The target is a fibronectin type III domain-containing protein from Corallibacter, possibly just one domain of it.

Target sequence: MKKFFYVTLAFLTMLSCAKDDDGNIVPIPFQNCLQPHNLDASSITTTSAVIEWSDRNDSNFFNLEFGLNGFQLGTGSRINVNSDNVQLIDLEPNTPYDFYVRSNCGGNDYSDWSGPSSFVTD

Starting minibinder sequence: LKLNPPIFVGSYEEAKKYAENDDVYVILEKQDGKYQALAYVKTPDGSYEPYYIKADTDDEEEAKRKVLEKLERFLEAAAQ

A model of the two together, with the target as the first chain:
């Protein structure tokens, strides 16, 4: 017994069939790529810092951009990272930095940028 | 502390071929005409920790040397 999937027009989300036409068909909700949160810096030295954030998508891929305090997003050092943290090394001492992070959900699906968050090297 | 020569790759997809077996792998890329690196260093529990390293050169071989030197120096100091 085969059934076509009729459900979906009652939802405002894009739907797809999660299962072949038999039995129960469950809509797959459309999900936006969510920006990271809890941007923070720790383990700060004269020339290094650990920066970290929390993932909201289970993607574990991010763009990070950092630069001197006040830099314009798009002009800094941009990094593709497969983790929720990264150690920055070889920084200038006694120097304020800003950083931004966004999630990379794949297929050119990026979240909004979170930030700036700031830290100062010792 | 001296590292075995790391594997340098141009992308994370290429890195996947090596990541489970090497102590260190480095994604080396060029941004705005200069090299930068993301080095993944294996911890004792088998996971990798990422380090961002500027090389500030447009020469690939100089970039590899600078990245390795900076990384080794940092890791040696941290092991004190």
């Amino acid at each position: 017994m085969k059934k076509f999937f009729y459900v979906t027009l009652a939802f405002l989300t894009m739907l797809s069939c999660a299962k072949d036409d038999d039995g129960n068909i469950v809509p797959i909700p459309f999900q936006n790529c969510l920006q990271p949160h809890n941007l923070d810096a720790s383990s700060i030295t004269t020339t290094s810092a650990v920066i970290e954030w929390s993932d909201r998508n289970d993607s574990n891929f991010f763009n990070l951009e950092f630069g001197l305090n006040g830099f314009q997003l798009g002009t800094g050092s941009r990094i593709n990272v497969n983790s929720d943290n990264v150690q920055l090394i070889d920084l200038e001492p006694n120097t304020p930095y800003d950083f931004y992070v966004r999630s990379n959900c794949g297929g050119n699906d990026y979240s909004d940028w979170s930030g700036p968050s700031s830290f100062v090297t010792d | 502390l001296k590292l075995n020569p790391p594997i340098f790759v141009g992308s994370y997809e290429e890195a996947k071929k090596y990541a489970e077996n090497d102590d260190v792998y480095v994604i080396l890329e060029k941004q705005d005409g200069k090299y930068q690196a993301l080095a993944y260093v294996k911890t004792p529990d088998g996971s990798y920790e990422p380090y961002y390293i500027k090389a500030d050169t447009d020469d690939e071989e100089e970039a590899k040397r600078k990245v390795l030197e900076k990384l080794e120096r940092f890791l040696e100091a941290a092991a004190q």

Every structure and every effect on binding described here is a computer prediction, not a measurement.

The first trial makes three replacements in the binder: Glu29→Ile, Leu38→Ile and Pro50→Phe. Glu29 only grazes the target's Arg78 and Asn80, while Leu38 rests on its Ile79 and Val81. Pro50 lies against the target's Val81, Ser83 and Val86 and shares a backbone hydrogen bond with its Gln87. Predicted affinity falls sharply, and the starting design stays. The variant has no reliable placement on the target, so no single replacement can be blamed.

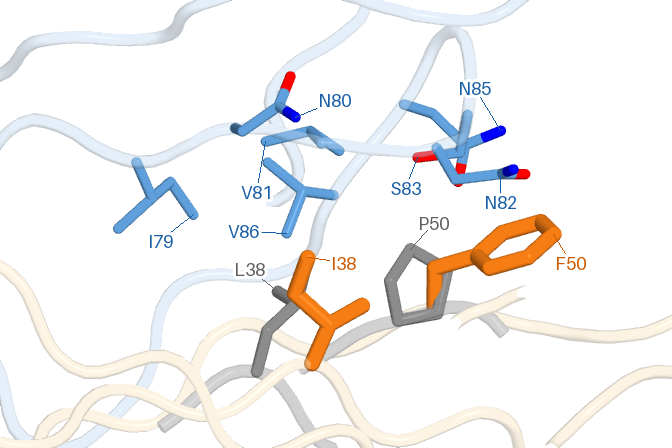
Pro50→Phe and Leu38→Ile near the target's Ile79, Val81 and Val86, with old side chains gray, new ones orange and target residues blue. In every panel, a dashed line is a polar contact in that particular model; a bond that most other predictions lack is treated as absent in the text.

Next comes Ile53→Lys, in the binder's fourth strand, where the isoleucine packs against the target's Ile89. The modelled interaction gets much weaker, and the replacement is dropped. The complex is too uncertain to show new contacts, but a flexible, charged side chain is probably a poor substitute in a hydrophobic pairing.

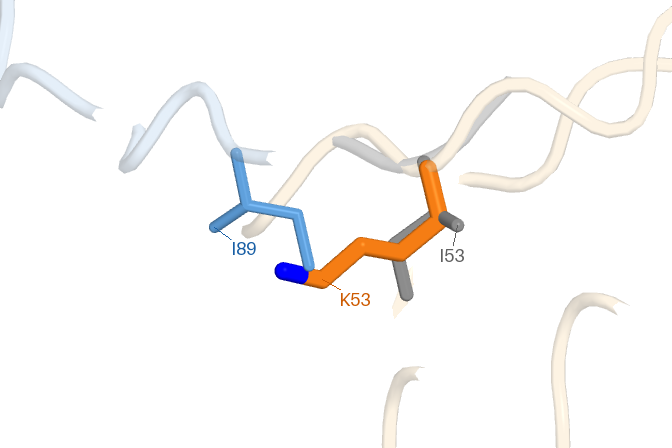
Ile53→Lys beside the target's Ile89, with the variant overlaid on the earlier design's pose.

Pro50→Ala trims the fourth-strand residue that touches the target's Val81, Ser83 and Val86. Predicted affinity is essentially unchanged, and proline stays. Alanine keeps the Val86 contact and the backbone bond to Gln87, which suggests that the ring's other contacts contribute little.

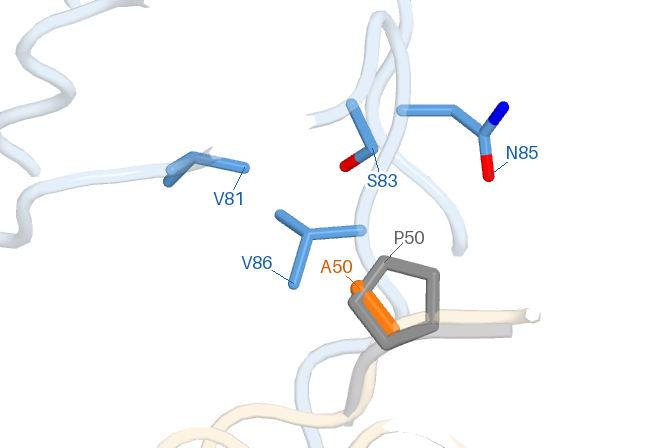
Pro50→Ala with the target's Val81, Ser83, Asn85 and Val86.

In the binder's second helix, Phe74→His changes a ring that lies against the target's Ser48, Gln87 and Ile89. This is predicted to improve binding, and the variant becomes the best design so far. Histidine gives up Ser48 but still packs on Gln87 and Ile89, and it adds a hydrogen bond to Gln87. A ring with polar nitrogens seems to suit a patch where an amide sits beside a hydrocarbon side chain. Elsewhere, the binder's Tyr12 trades a hydrogen bond to the target's Asn82 for one to the backbone of Asn80.

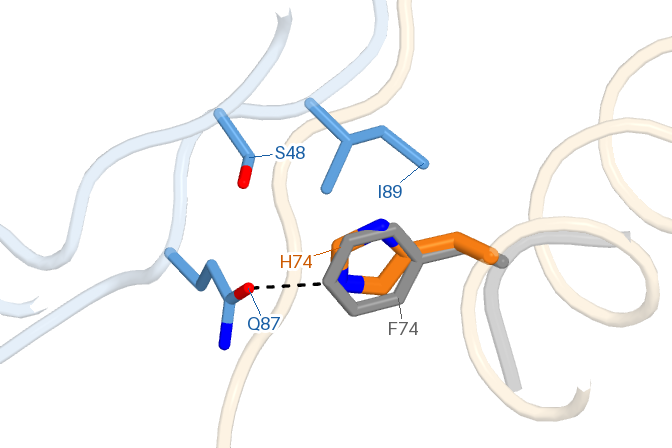
Phe74→His with the target's Ser48, Gln87 and Ile89.

With His74 carried forward, Ala55→Ile enlarges a binder loop residue that has no lasting contact with the target. The predicted effect is negative, so alanine remains. Isoleucine makes no lasting contact either, yet the binder's Tyr12 loses the target's Asn80, and its Tyr40 stops packing on Asn82. Local contacts do not explain this, and the effect may be indirect.

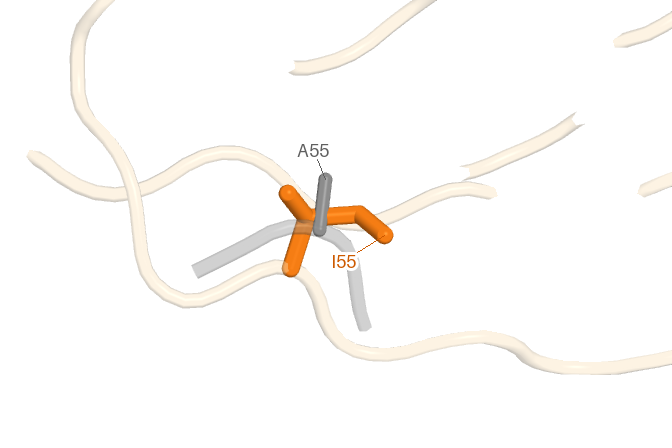
Ala55→Ile, with no target residue near enough to be drawn.

The following trial combines Glu29→Asp and Gln31→Asn in the binder's second strand with Leu38→Phe in its third. Glu29 brushes the target's Arg78, Gln31 packs on that arginine and hydrogen-bonds to its backbone, and Leu38 covers the target's Ile79 and Val81. The variant is expected to be a far weaker binder and is set aside. The binder shifts position: Asp29 has no steady partner, Asn31 loses the hydrogen bond, and Phe38 lies on Val81 and Val86. Shorter polar side chains may fail to reach, or the larger ring may push the binder aside; this trial cannot separate the two.

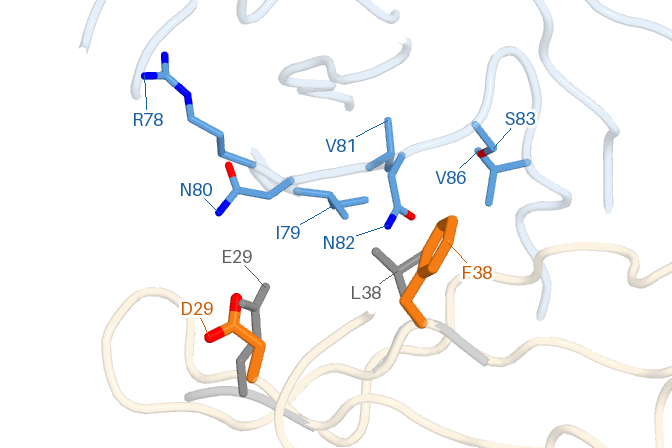
Leu38→Phe and Glu29→Asp near the target's Arg78, Ile79, Val81 and Val86.

Tyr51→Gln removes a ring in the binder's fourth strand that packs against the target's Gln87. Predicted affinity falls steeply, and tyrosine is retained. Glutamine still packs on Gln87 and even hydrogen-bonds to it, but the binder's Tyr40 loses the target's Asn82, and Pro50 loses Val81. The broad, rigid ring may help seat the strand in a way that an extra hydrogen bond cannot make up for.

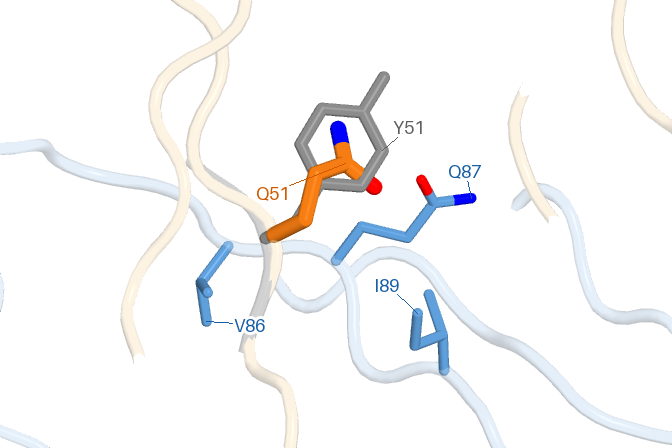
Tyr51→Gln with the target's Val86, Gln87 and Ile89.

Tyr52→Arg, Lys54→Leu and Lys70→Glu are tried together. The binder's Tyr52 nestles against the target's Phe66, Ile79 and Leu88 and pairs with the backbone of Gln87. Lys54 hydrogen-bonds to the target's Ser77, and Lys70 forms a salt bridge with its Asp90. The predicted effect is strongly negative, and none is kept. No dependable arrangement of the complex emerges. Placing a charge in a hydrophobic patch, removing a hydrogen bond donor and facing one acid with another could each contribute.

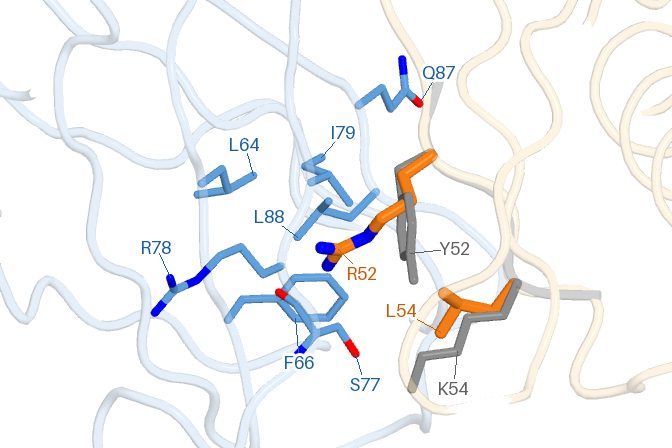
Tyr52→Arg and Lys54→Leu near the target's Phe66, Ser77, Ile79 and Leu88, overlaid on the earlier design's pose.

Tyr52→His puts a smaller ring where tyrosine meets the target's Phe66, Ile79 and Leu88. The modelled interaction gets weaker, so the best design so far is unchanged. Histidine touches the same side chains and adds a backbone hydrogen bond to the target's Ile89, while the binder's Tyr12 loses Asn80. The likely cost is that a small, polar ring covers this oily surface less well.

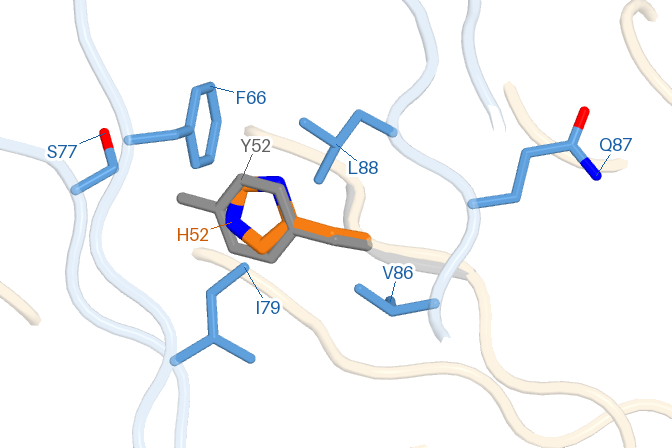
Tyr52→His with the target's Phe66, Ile79 and Leu88.

Leu38→Ile is now tested alone, at the binder position that spans the target's Ile79 and Val81. It is predicted to impair binding and is not adopted. Isoleucine reaches only Ile79, and the binder's Tyr12, Tyr40 and Pro50 also lose some packing. The two side chains are equal in size, so shape is the probable cause: isoleucine branches nearer the backbone.

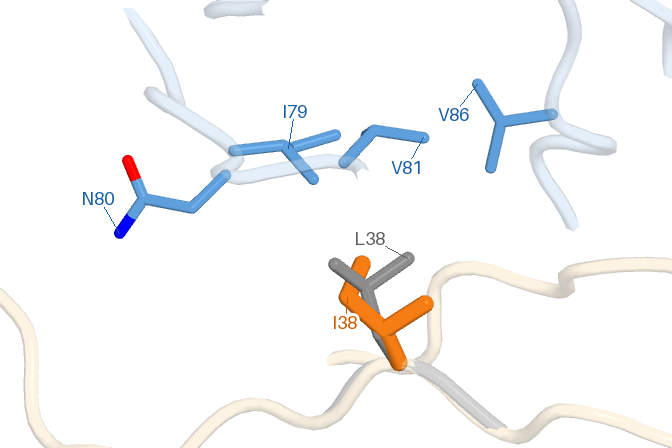
Leu38→Ile with the target's Ile79, Asn80, Val81 and Val86.

In the binder's second helix, Lys70→Trp exchanges the lysine that lies against the target's Asp90 and forms a salt bridge with it. Predicted affinity falls a long way, and lysine stays. Tryptophan leans on the target's Ile89 instead, and the binder's His74 loses its hold on Gln87. The new hydrophobic contact apparently cannot pay for the lost charge pair and the disturbed neighbour.

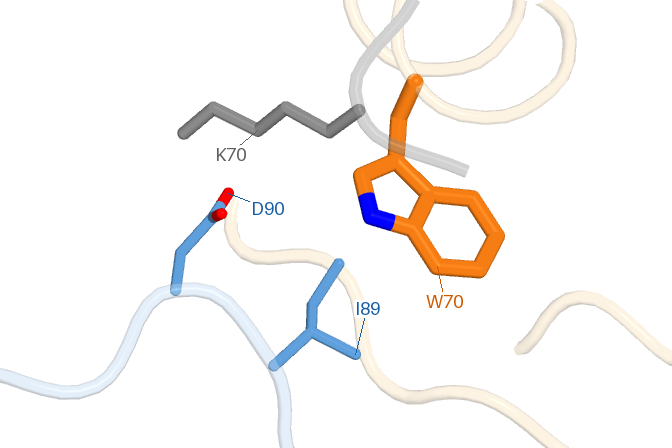
Lys70→Trp with the target's Ile89 and Asp90.

Tyr40→Phe removes a hydroxyl in the binder's third strand, where the tyrosine packs on the target's Asn82 and hydrogen-bonds to its backbone. The modelled interaction is about as strong as before, and the replacement is not taken up here. Phenylalanine only skims Asn82, while the binder's Tyr12 gains contact with the target's Val81, and Pro50 loses Val81 and Ser83. The hydrogen bond seems dispensable, perhaps because water can take its place.

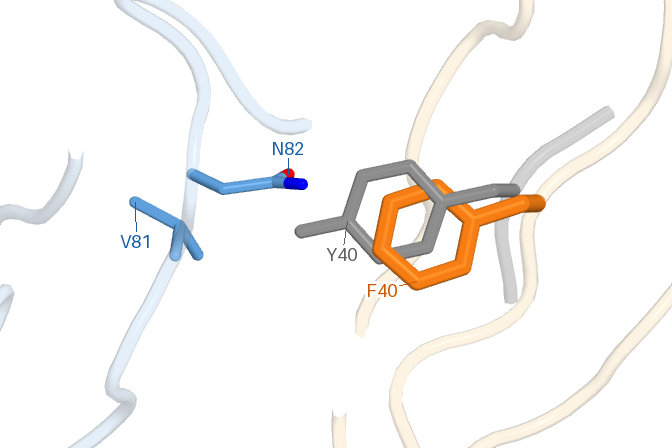
Tyr40→Phe with the target's Val81 and Asn82.

His74→Thr shortens the binder residue that hydrogen-bonds to the target's Gln87 and packs on both Gln87 and Ile89. The result is expected to be a much weaker binder, so histidine is kept. Threonine scarcely reaches either partner, suggesting that polarity is of little use here without enough length.

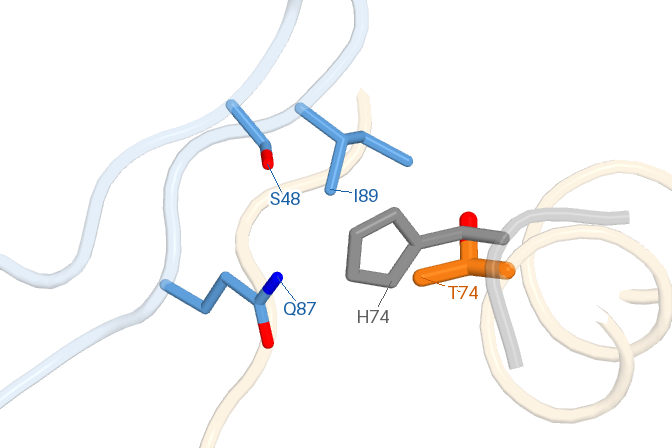
His74→Thr with the target's Ser48, Gln87 and Ile89.

Pro50→Phe returns on its own, where the binder's proline now touches the target's Val81, Ser83, Asn85 and Val86. Predicted affinity falls, and proline again remains. Phenylalanine keeps Ser83, Val86 and the backbone bond to Gln87, but the binder's Leu38 loses the target's Ile79, and Tyr12 loses Asn80. Since alanine was tolerated, the trouble is probably excess bulk.

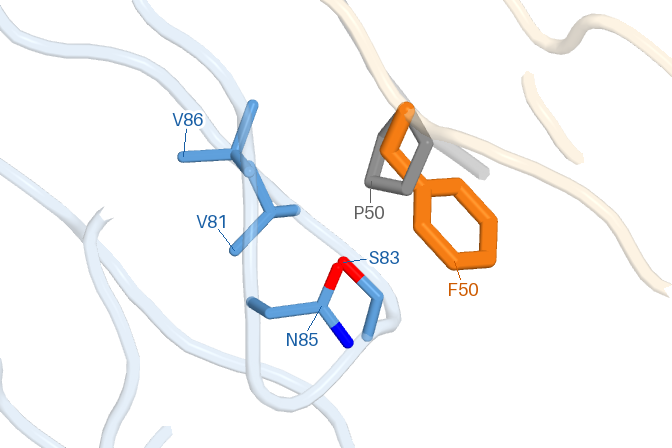
Pro50→Phe with the target's Val81, Ser83, Asn85 and Val86.

Another trial joins Ile7→Leu, Tyr40→Phe and Tyr52→Phe. Ile7, in the binder's first strand, has no regular target partner; Tyr40 contacts the target's Asn82, and Tyr52 sits on its Phe66, Ile79 and Leu88. The modelled interaction gets stronger, and all three replacements enter the best design so far. Leu7 stays clear of the target, and Phe40 only brushes Asn82. Phe52 keeps the hydrophobic contacts and adds packing on the target's Ser77 and a backbone bond to Ile89, although the binder's Pro50 and His74 lose some packing. A nonpolar ring at position 52 is a plausible source of the gain, since Tyr40→Phe alone was neutral, but no variant isolates it.

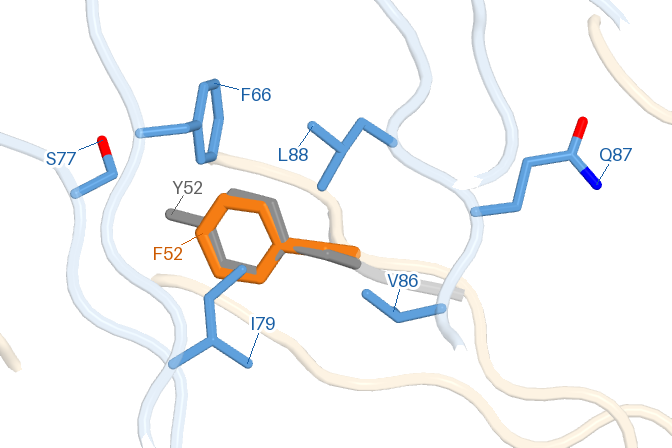
Tyr52→Phe with the target's Phe66, Ser77, Ile79 and Leu88.

On this background, His74→Leu changes the binder residue that hydrogen-bonds to the target's Gln87 and packs on its Ile89. It is predicted to impair binding severely and is discarded. Leucine keeps Ile89 but cannot bond to Gln87, and the binder's Phe52 loses its Ser77 contact and backbone bond to Ile89. Together with phenylalanine and threonine, this suggests that the site rewards reach and hydrogen bonding combined.

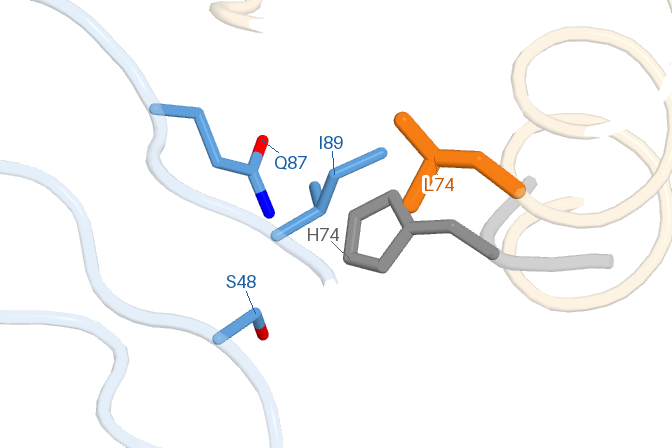
His74→Leu with the target's Ser48, Gln87 and Ile89.

Phe52→His alters the binder ring that lies against the target's Phe66, Ser77, Ile79 and Leu88. The predicted effect is negative, and phenylalanine stays. Histidine preserves the backbone bonds to the target's Gln87 and Ile89 and loses only Ser77. It has now trailed both tyrosine and phenylalanine, which points to a preference for a larger, more hydrophobic ring.

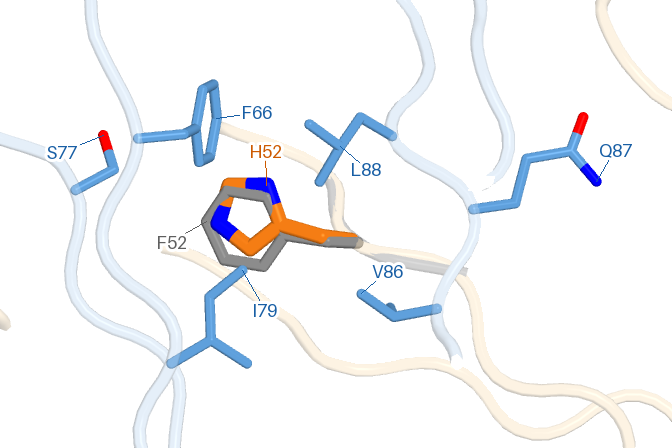
Phe52→His with the target's Phe66, Ser77, Ile79 and Leu88.

The best design overall carries Ile7→Leu, Tyr40→Phe, Tyr52→Phe and Phe74→His. Its interface is modelled with confidence, and it is expected to be a far stronger binder than the starting design.

Final sequence: LKLNPPLFVGSYEEAKKYAENDDVYVILEKQDGKYQALAFVKTPDGSYEPYFIKADTDDEEEAKRKVLEKLERHLEAAAQ

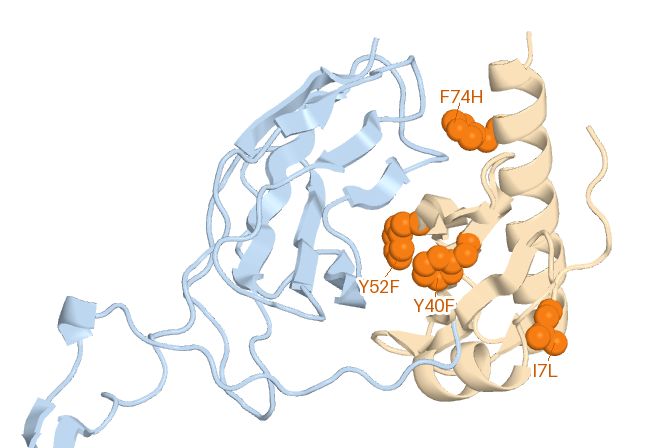
The final complex, with the target pale blue, the binder pale orange and the side chains that differ from the start as orange spheres.

Against this target, the predictions favor a binder whose fourth strand pairs with the target's backbone at Gln87 and Ile89. Along that strand, they favor a compact residue at position 50, tyrosine at 51 over the target's Gln87, a hydrophobic aromatic ring at 52 against Phe66, Ile79 and Leu88, and isoleucine at 53 against Ile89. From the binder's second helix, they favor Lys70 opposite the target's Asp90, and His74, which can both bond to Gln87 and pack on Ile89.

Nearer the target's Val81, the binder's Leu38 is preferred to isoleucine, while position 40 can do without a hydroxyl. The binder's Tyr12, Gln31 and Gln36 also hydrogen-bond to the target's backbone, Tyr12 at Asn80 and Asn82 and the glutamines at Arg78, though none was tested alone.

The predictions argue against bulk at binder positions 50 and 55, glutamine at 51, histidine at 52, lysine at 53, giving up the salt bridge at 70, and a short or purely nonpolar side chain at 74.